# A nanobody against an AbiEii/AbiGii family toxin

A loop glutamate stood out at this site on the target, a nucleotidyl transferase of the AbiEii/AbiGii toxin family from Collinsella. Every CDR of the starting nanobody (VHH) reached it.

Target sequence: MARSAVEGLQEFQQHMQEAAGSYALIGGTACDILLAEAGLSFRATHDFDVVIVAGDRLPQTAEAIWTLVRDGGYRCGWGEGKGSCFYRFTEPKRPGYPHMIELFAKCPDFLKGREGIDVAPIHVDENISSLSAILLDDAYYSLFLQGIRTVGGVSVLGTEYIVPFKAKAYLDLKARREAGENVDSRKVKKHKRDALRLAQLLGESEGVDLRGELKDDMLAFVKDCEVGDVNLKQIGVAGATMVQLLETMKATYGLIG

Starting nanobody: EVQLVESGGGLVQPGGSLRLSCAASGFSIGSNISIGWVRRAPGKGEELVARINPSDGTTSYADSVKGRFTISADISKNTAYLQMNSLRVEDTAVYYCAKIRHYRLLKKYRVEYWGQGTLVTVSS

Predicted complex (target, then binder):
Amino acid sequence: MARSAVEGLQEFQQHMQEAAGSYALIGGTACDILLAEAGLSFRATHDFDVVIVAGDRLPQTAEAIWTLVRDGGYRCGWGEGKGSCFYRFTEPKRPGYPHMIELFAKCPDFLKGREGIDVAPIHVDENISSLSAILLDDAYYSLFLQGIRTVGGVSVLGTEYIVPFKAKAYLDLKARREAGENVDSRKVKKHKRDALRLAQLLGESEGVDLRGELKDDMLAFVKDCEVGDVNLKQIGVAGATMVQLLETMKATYGLIG
Amino acid sequence: EVQLVESGGGLVQPGGSLRLSCAASGFSIGSNISIGWVRRAPGKGEELVARINPSDGTTSYADSVKGRFTISADISKNTAYLQMNSLRVEDTAVYYCAKIRHYRLLKKYRVEYWGQGTLVTVSS
Repeated sequence: MARSAVEGLQEFQQHMQEAAGSYALIGGTACDILLAEAGLSFRATHDFDVVIVAGDRLPQTAEAIWTLVRDGGYRCGWGEGKGSCFYRFTEPKRPGYPHMIELFAKCPDFLKGREGIDVAPIHVDENISSLSAILLDDAYYSLFLQGIRTVGGVSVLGTEYIVPFKAKAYLDLKARREAGENVDSRKVKKHKRDALRLAQLLGESEGVDLRGELKDDMLAFVKDCEVGDVNLKQIGVAGATMVQLLETMKATYGLIG
Repeated sequence: EVQLVESGGGLVQPGGSLRLSCAASGFSIGSNISIGWVRRAPGKGEELVARINPSDGTTSYADSVKGRFTISADISKNTAYLQMNSLRVEDTAVYYCAKIRHYRLLKKYRVEYWGQGTLVTVSS
């Protein structure tokens, strides 16, 4: 049985048990967990990217995160946006803890006022600001809520739901870079590559009928892939052509013309 | 809660027939999913015997049972069936109904939910 080898996953799972369903891992660690379910490896990843669900269970989730951060002895950074907050926890003092945890909450005071946390301001880069904007969009946030599932006792955003987020992140960062913003092209390409790797896992699923801007964004992503020159073998996609991946995406998301 | 309840196992002579049933609850078998049977015999690993996606009617069979076993489904009863004909001693196994996530592009499967299993014994 293939299992994710991400350092700190077991300790994260143990601390977050009482918050199940009230958060979801996204990003590289979620991709690794989902690909491991299918017996596939993923690229090296050390970061836990966490999105917090707003609602009545927020206090329990905050307590779980607080306990994890305190027990791990993390260095804490904080950034605040309009109606949201971002935390970065680094340099755990205890072995076996996640190397870095990046946390987004649709709540400006998620961990504010917790004693014993020495929190310093951090610079919010273009990748983080793009993710924040995506998650503040009501359509994408609603999609996120639909896609939370449990794998091995950890809440993750399911494959069918992460792909649209990766696609949107790619398109947003690509557009910002083309408009002259200082965006790392490697991070832009990584989102596209992650989406294509995850697309191998699509197919026989309940599907996700995308509408409005969600549909428009996925159509733009598919078009971008049709004209691009991504080397699928180089990114670890074996046994599938781009045509097969894109046809599977169209079927999964209801993208027929 | 997802449940899969098998029935129809038993003792049969070589060349005989059995029909297994799997009643599903907690989800619709018509919802673009795969349901099927996985068997386990002593000293052997698991083998996906047959699979159906009732929503589009697609099926697949292990080479060891092609032409002898037929999988079917009745969406209105939320039930899948495995008709097993021309049974052989090597078909002796515990047969588990399974809700399957099928990774079409990888040609792999993962069992999401297992039934309790029903014993099929083929012996003279």

All structures and binding effects described here were computed, and none was measured. Numbering is sequential along each chain and follows no antibody scheme.

The glutamate, target Glu204, formed hydrogen bonds with binder Ser34 and Asn53 and a salt bridge with binder Arg51, while binder His102 lay against it. Other CDR3 residues met the target's neighbouring helices. Each round altered the working design, meaning the best nanobody up to that point.

## The glutamate loop and the neighbouring helices

Round 1 combined S34F in CDR1 with Y103K in CDR3, and predicted binding was far weaker. Ser34 had hydrogen-bonded to target Glu204, and Tyr103 had covered target Ala38 and Leu201. The variant could not be placed reliably, so its contacts were unknown. Bulk beside the loop or charge on a nonpolar patch could have been responsible.

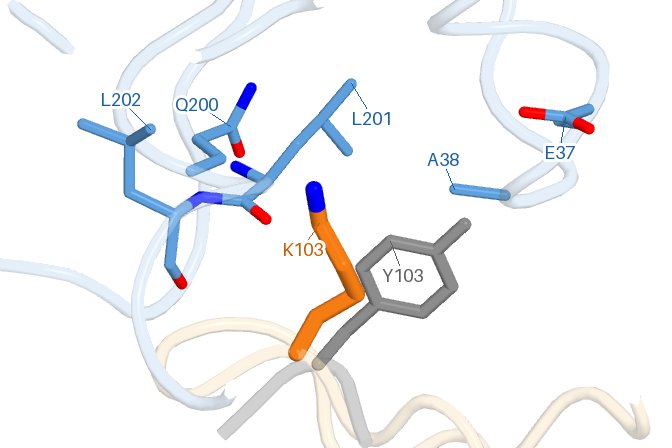
Y103K laid onto the earlier pose, with the old side chain in gray, the new one in orange, and target Glu37, Ala38 and Leu201 among the residues in blue. Only one of the repeated predictions is pictured each time, with dashes for its possible hydrogen bonds; the description keeps to bonds found in a majority of the models.

In round 2, Y103L left predicted binding about the same and was not kept. Leucine held the contact with target Leu201 but lost Ala38, while new contacts elsewhere included a salt bridge from binder Lys99 to target Glu206. An aromatic ring was apparently not essential here.

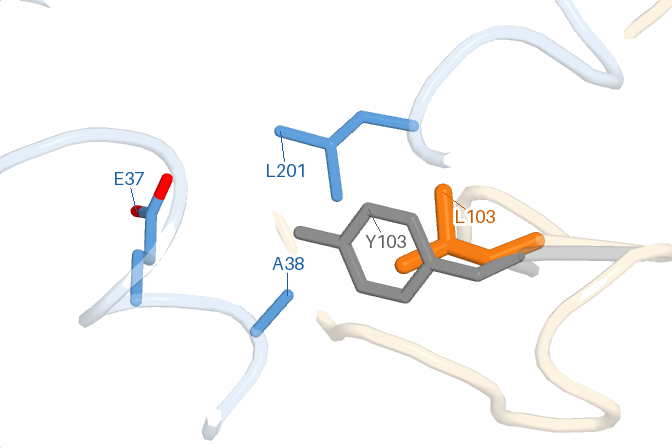
Y103L beside target Glu37, Ala38 and Leu201.

Round 3 tried H102R in CDR3, which was level by the score, so histidine stayed. Arginine still lay against target Glu204 and added a salt bridge and a backbone hydrogen bond to it, while binder Leu106 lost target Leu40. Another positive charge on a glutamate already paired with binder Arg51 may have had little to offer.

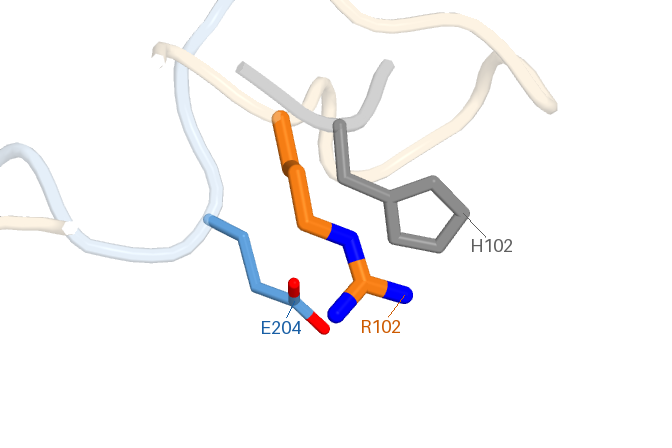
H102R next to target Glu204.

Round 4 paired S34D with L105Y in CDR3, and the predicted effect was negative. Asp34 hydrogen-bonded to target Ser205 in place of Glu204. Leu105 had rested on target Leu245, whereas the larger tyrosine met target Gln200, Ala240 and Gln244 and hydrogen-bonded to Thr248 and the Gln244 backbone. This round alone could not assign the loss to either replacement.

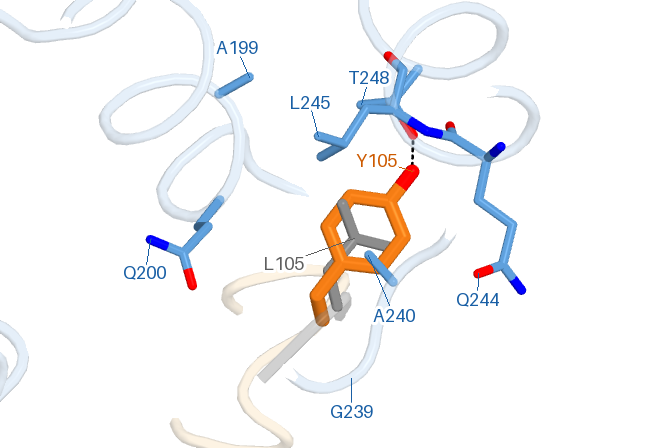
L105Y among target Gln200, Ala240, Gln244, Leu245 and Thr248.

The CDR3 replacement L106T, in round 5, was inferior by the score. Leu106 had lain against target Leu40 and Gln200, and the variant gave no dependable pose. The shorter, more polar threonine probably covered that surface less well.

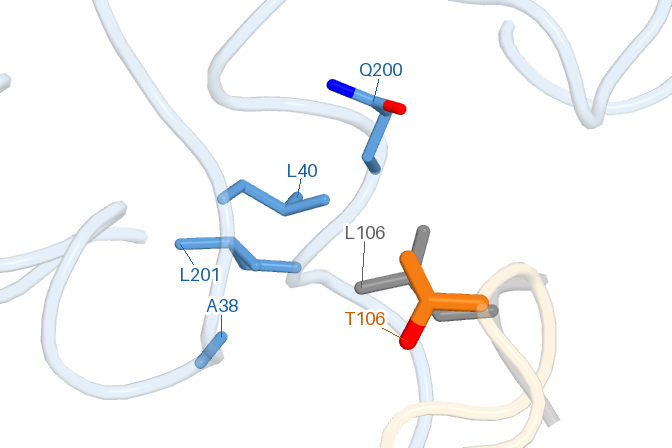
L106T near target Ala38, Leu40, Gln200 and Leu201.

Round 6 tested S34D alone, with a neutral predicted effect, and serine was retained. The hydrogen bond again moved from target Glu204 to Ser205, while binder His102 and Arg104 gained backbone hydrogen bonds to the target loop. This pointed to L105Y as the likely liability in round 4, perhaps because its polar contacts did not repay the loss of leucine-to-leucine packing.

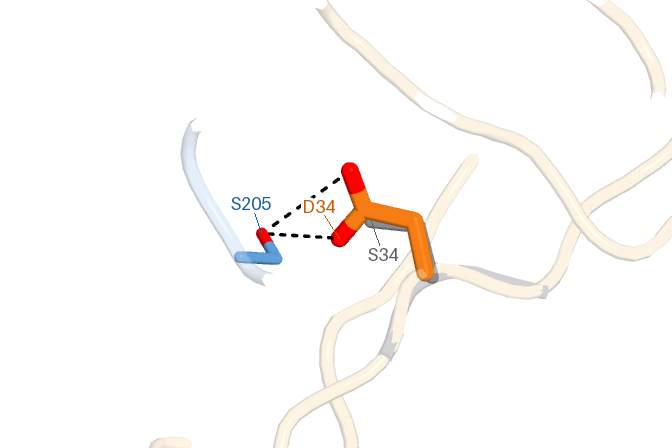
S34D beside target Ser205, with the old binder laid onto the new pose.

## The charged edge and the nonpolar patch

With R110I in round 7, predicted binding was essentially unchanged, and the working design stood. Arg110 in CDR3 had lain along target Glu37 and formed a salt bridge with it, but also sat near the like charge of target Arg149. Isoleucine kept only the packing, and binder Glu112 paired with Arg149. The electrostatic losses and gains may have cancelled.

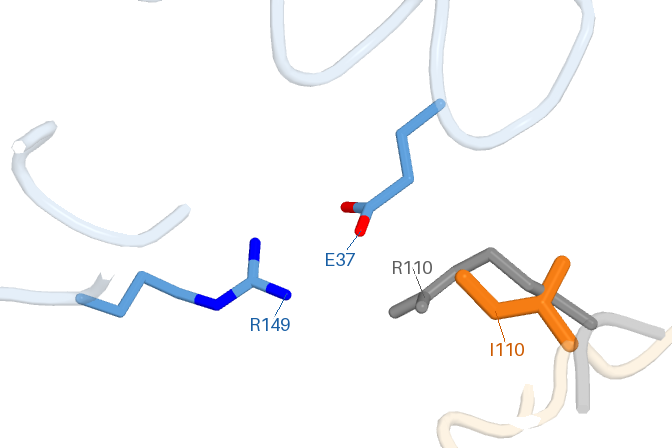
R110I with target Glu37 and Arg149.

Round 8 introduced Y103W, which was comparable by the score and was not adopted. The larger ring kept target Ala38 and Leu201 and extended to Glu37. Nearby, binder Arg101 switched its salt bridge from target Glu160 to Glu37, and binder Leu105 moved from target Leu245 to Gln200. The patch seemed to accept extra bulk without rewarding it.

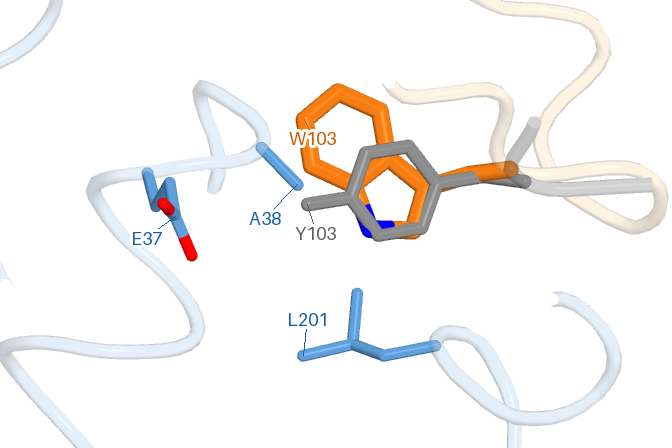
Y103W against target Glu37, Ala38 and Leu201.

## Along the backbone of the glutamate loop

The predicted effect of S34I, in round 9, was neutral, leaving the starting sequence in place. Isoleucine gave up serine's hydrogen bonds to target Glu204 and rested on Ser205, while CDR3 gained backbone hydrogen bonds to the loop. Binder position 34 thus appeared not to need a polar side chain.

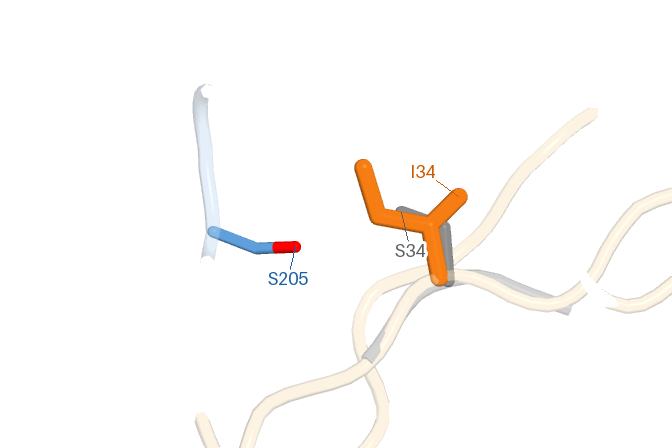
S34I beside target Ser205, with the old binder laid onto the new pose.

Round 10 made the CDR3 replacement R101Y, and predicted binding was stronger. Arg101 had formed a salt bridge with target Glu160 while sitting close to target Arg149. Tyrosine hydrogen-bonded to Glu160 and to the backbone of target Leu201 and Gly203, and lay against Glu160, Leu202 and Gly203. Binder His102 and Arg104 also gained backbone bonds to the loop, although similar bonds had appeared in neutral rounds. The benefit plausibly came from an uncharged ring that fitted the loop without repelling Arg149. R101Y entered the working design.

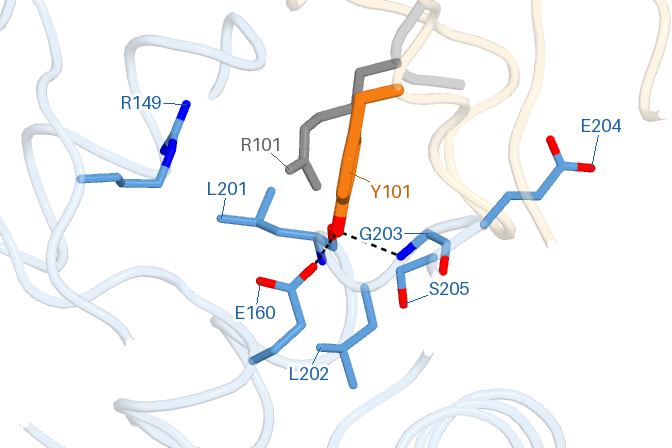
R101Y among target Arg149, Glu160 and Leu201 through Ser205.

H102V followed in round 11 and was superior by the score, so it too was carried forward. Like histidine, valine lay against target Glu204 and shared a backbone hydrogen bond with it, while binder Tyr101 lost its hydrogen bond to target Glu160. The contacts did not explain the gain. One possibility was that the β-branched valine favored an extended backbone suited to pairing with the loop.

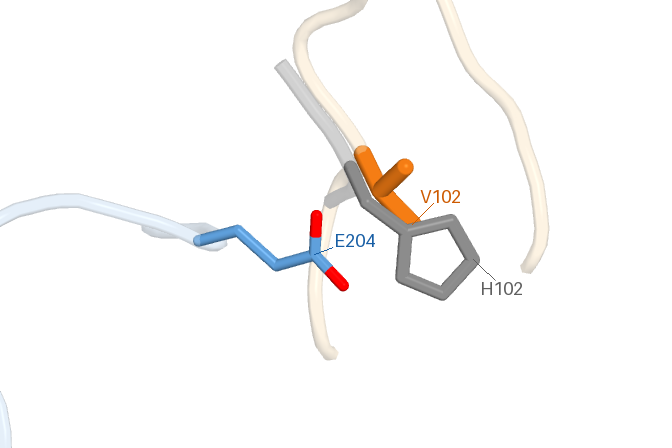
H102V next to target Glu204.

## Around target Glu37 and Ala38

In round 12, Y103R had a strongly negative predicted effect. Arginine kept target Leu201 and formed a salt bridge with Glu37 but left Ala38, and binder Asn32 lost contacts with target Glu204 and Ser205. As round 1 had hinted, a positive charge seemed ill suited to this nonpolar patch, even with an acidic partner in reach.

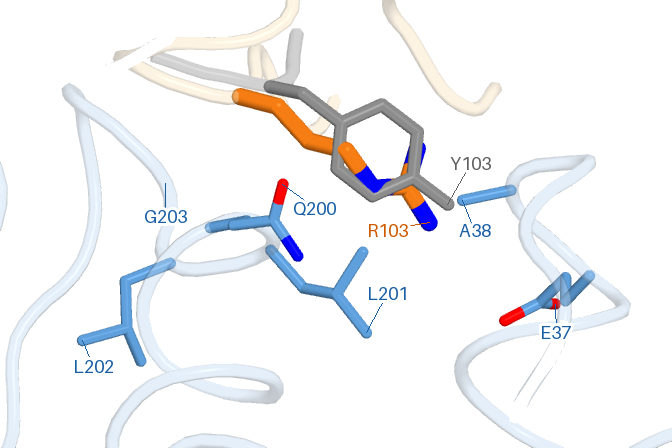
Y103R with target Glu37, Ala38 and Gln200 through Gly203.

Round 13 tried R110N, and predicted binding was weaker. Asparagine only grazed target Glu37, giving up both the packing and the salt bridge of arginine. Isoleucine had kept the packing at no cost in an earlier design, so covering Glu37 may have mattered more than pairing with its charge.

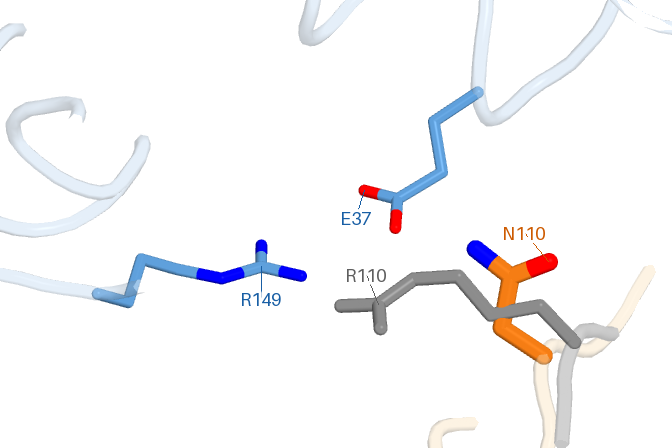
R110N near target Glu37 and Arg149.

Y103V, in round 14, was inferior by the score. Valine touched target Leu201 but not Ala38. Despite some gains elsewhere, binder Arg104 lost its backbone bond to target Leu202 and its contact with Thr248. Leucine had also missed Ala38 without penalty, so valine may simply have been too short to fill the space.

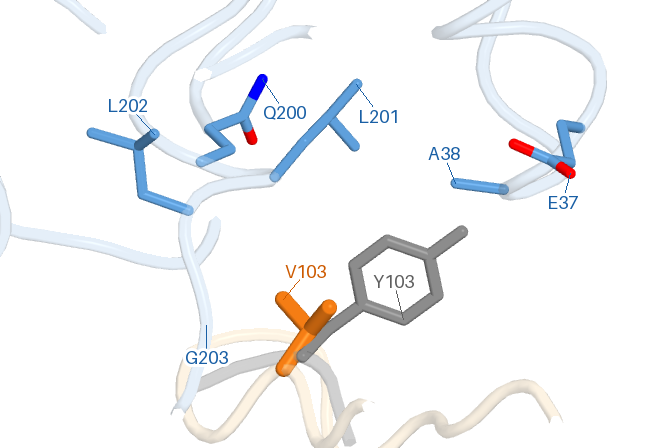
Y103V with target Glu37, Ala38 and Gln200 through Gly203.

Round 15 combined Y101R with R110T, and the predicted effect was negative. Arg101 regained its salt bridge with target Glu160, along with its proximity to Arg149, and lacked tyrosine's contacts with Gly203. Thr110 rested on target Glu37 without a salt bridge. Reversing round 10 probably contributed, but the share due to threonine was not isolated.

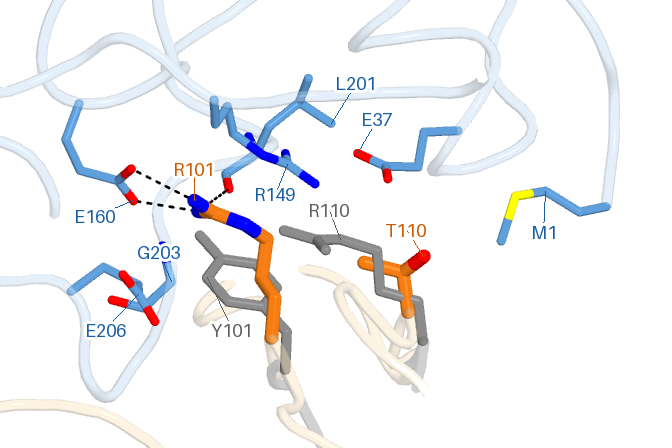
Y101R and R110T among target Glu37, Arg149, Glu160, Leu201, Gly203 and Glu206.

## CDR1 and the flank of CDR3

Round 16 brought together S34L and K108L, and predicted binding was stronger, so both were kept. Leu34 exchanged a hydrogen bond to target Glu204 for packing against Ser205. Lys108 had hydrogen-bonded to the backbone of target Ala38, which leucine only brushed. Binder Asn32 moved its backbone bond from target Ser205 to Glu206, binder Ile33 took over from Ser31 against Glu206, and binder Lys99 formed a salt bridge with that glutamate. CDR1 may have settled better on the loop, but neither replacement was tested alone, and the similar S34I had been neutral.

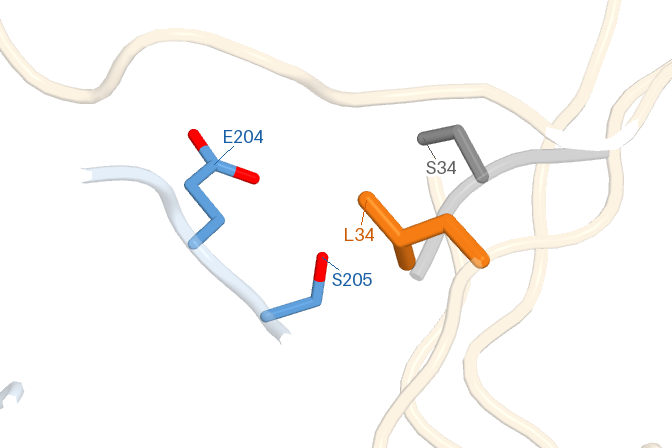
S34L beside target Glu204 and Ser205.

## The whole interface

The best design overall came from round 16 and carried S34L, R101Y, H102V and K108L. Its predicted binding was far stronger than that of the start, and its interface was modelled with confidence.

Final nanobody: EVQLVESGGGLVQPGGSLRLSCAASGFSIGSNILIGWVRRAPGKGEELVARINPSDGTTSYADSVKGRFTISADISKNTAYLQMNSLRVEDTAVYYCAKIYVYRLLKLYRVEYWGQGTLVTVSS

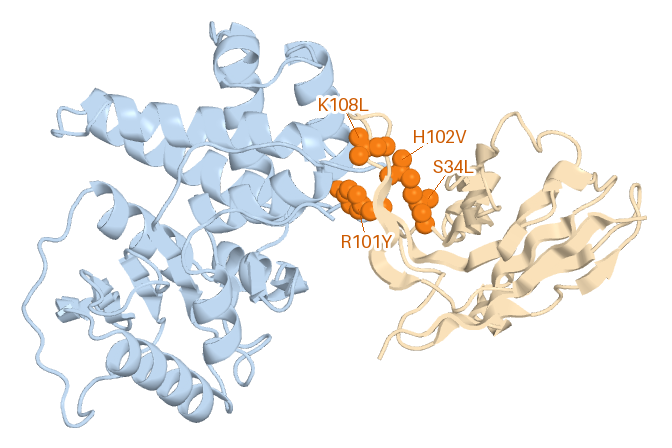
The final complex, with the target in pale blue, the binder in pale orange and the side chains that differ from the start as orange spheres.

The predictions favored a binder that followed the target loop from Leu202 to Glu206. Binder Asn32, Val102 and Arg104 paired with its backbone, while binder Arg51 and Lys99 met its glutamates. Tyrosine was preferred to arginine at binder position 101, and valine to histidine at 102. Position 34 accepted serine, aspartate or isoleucine, and leucine there was favored in combination with leucine at 108.

Against the helices, the predictions favored a sizeable uncharged side chain at binder position 103 (tyrosine, leucine or tryptophan), leucines at 105 and 106, and arginine or isoleucine at 110 to cover target Glu37. They argued against a positive charge or a short valine at 103, threonine at 106, asparagine at 110 and probably tyrosine at 105. An added salt bridge was, by itself, a poor guide to stronger predicted binding.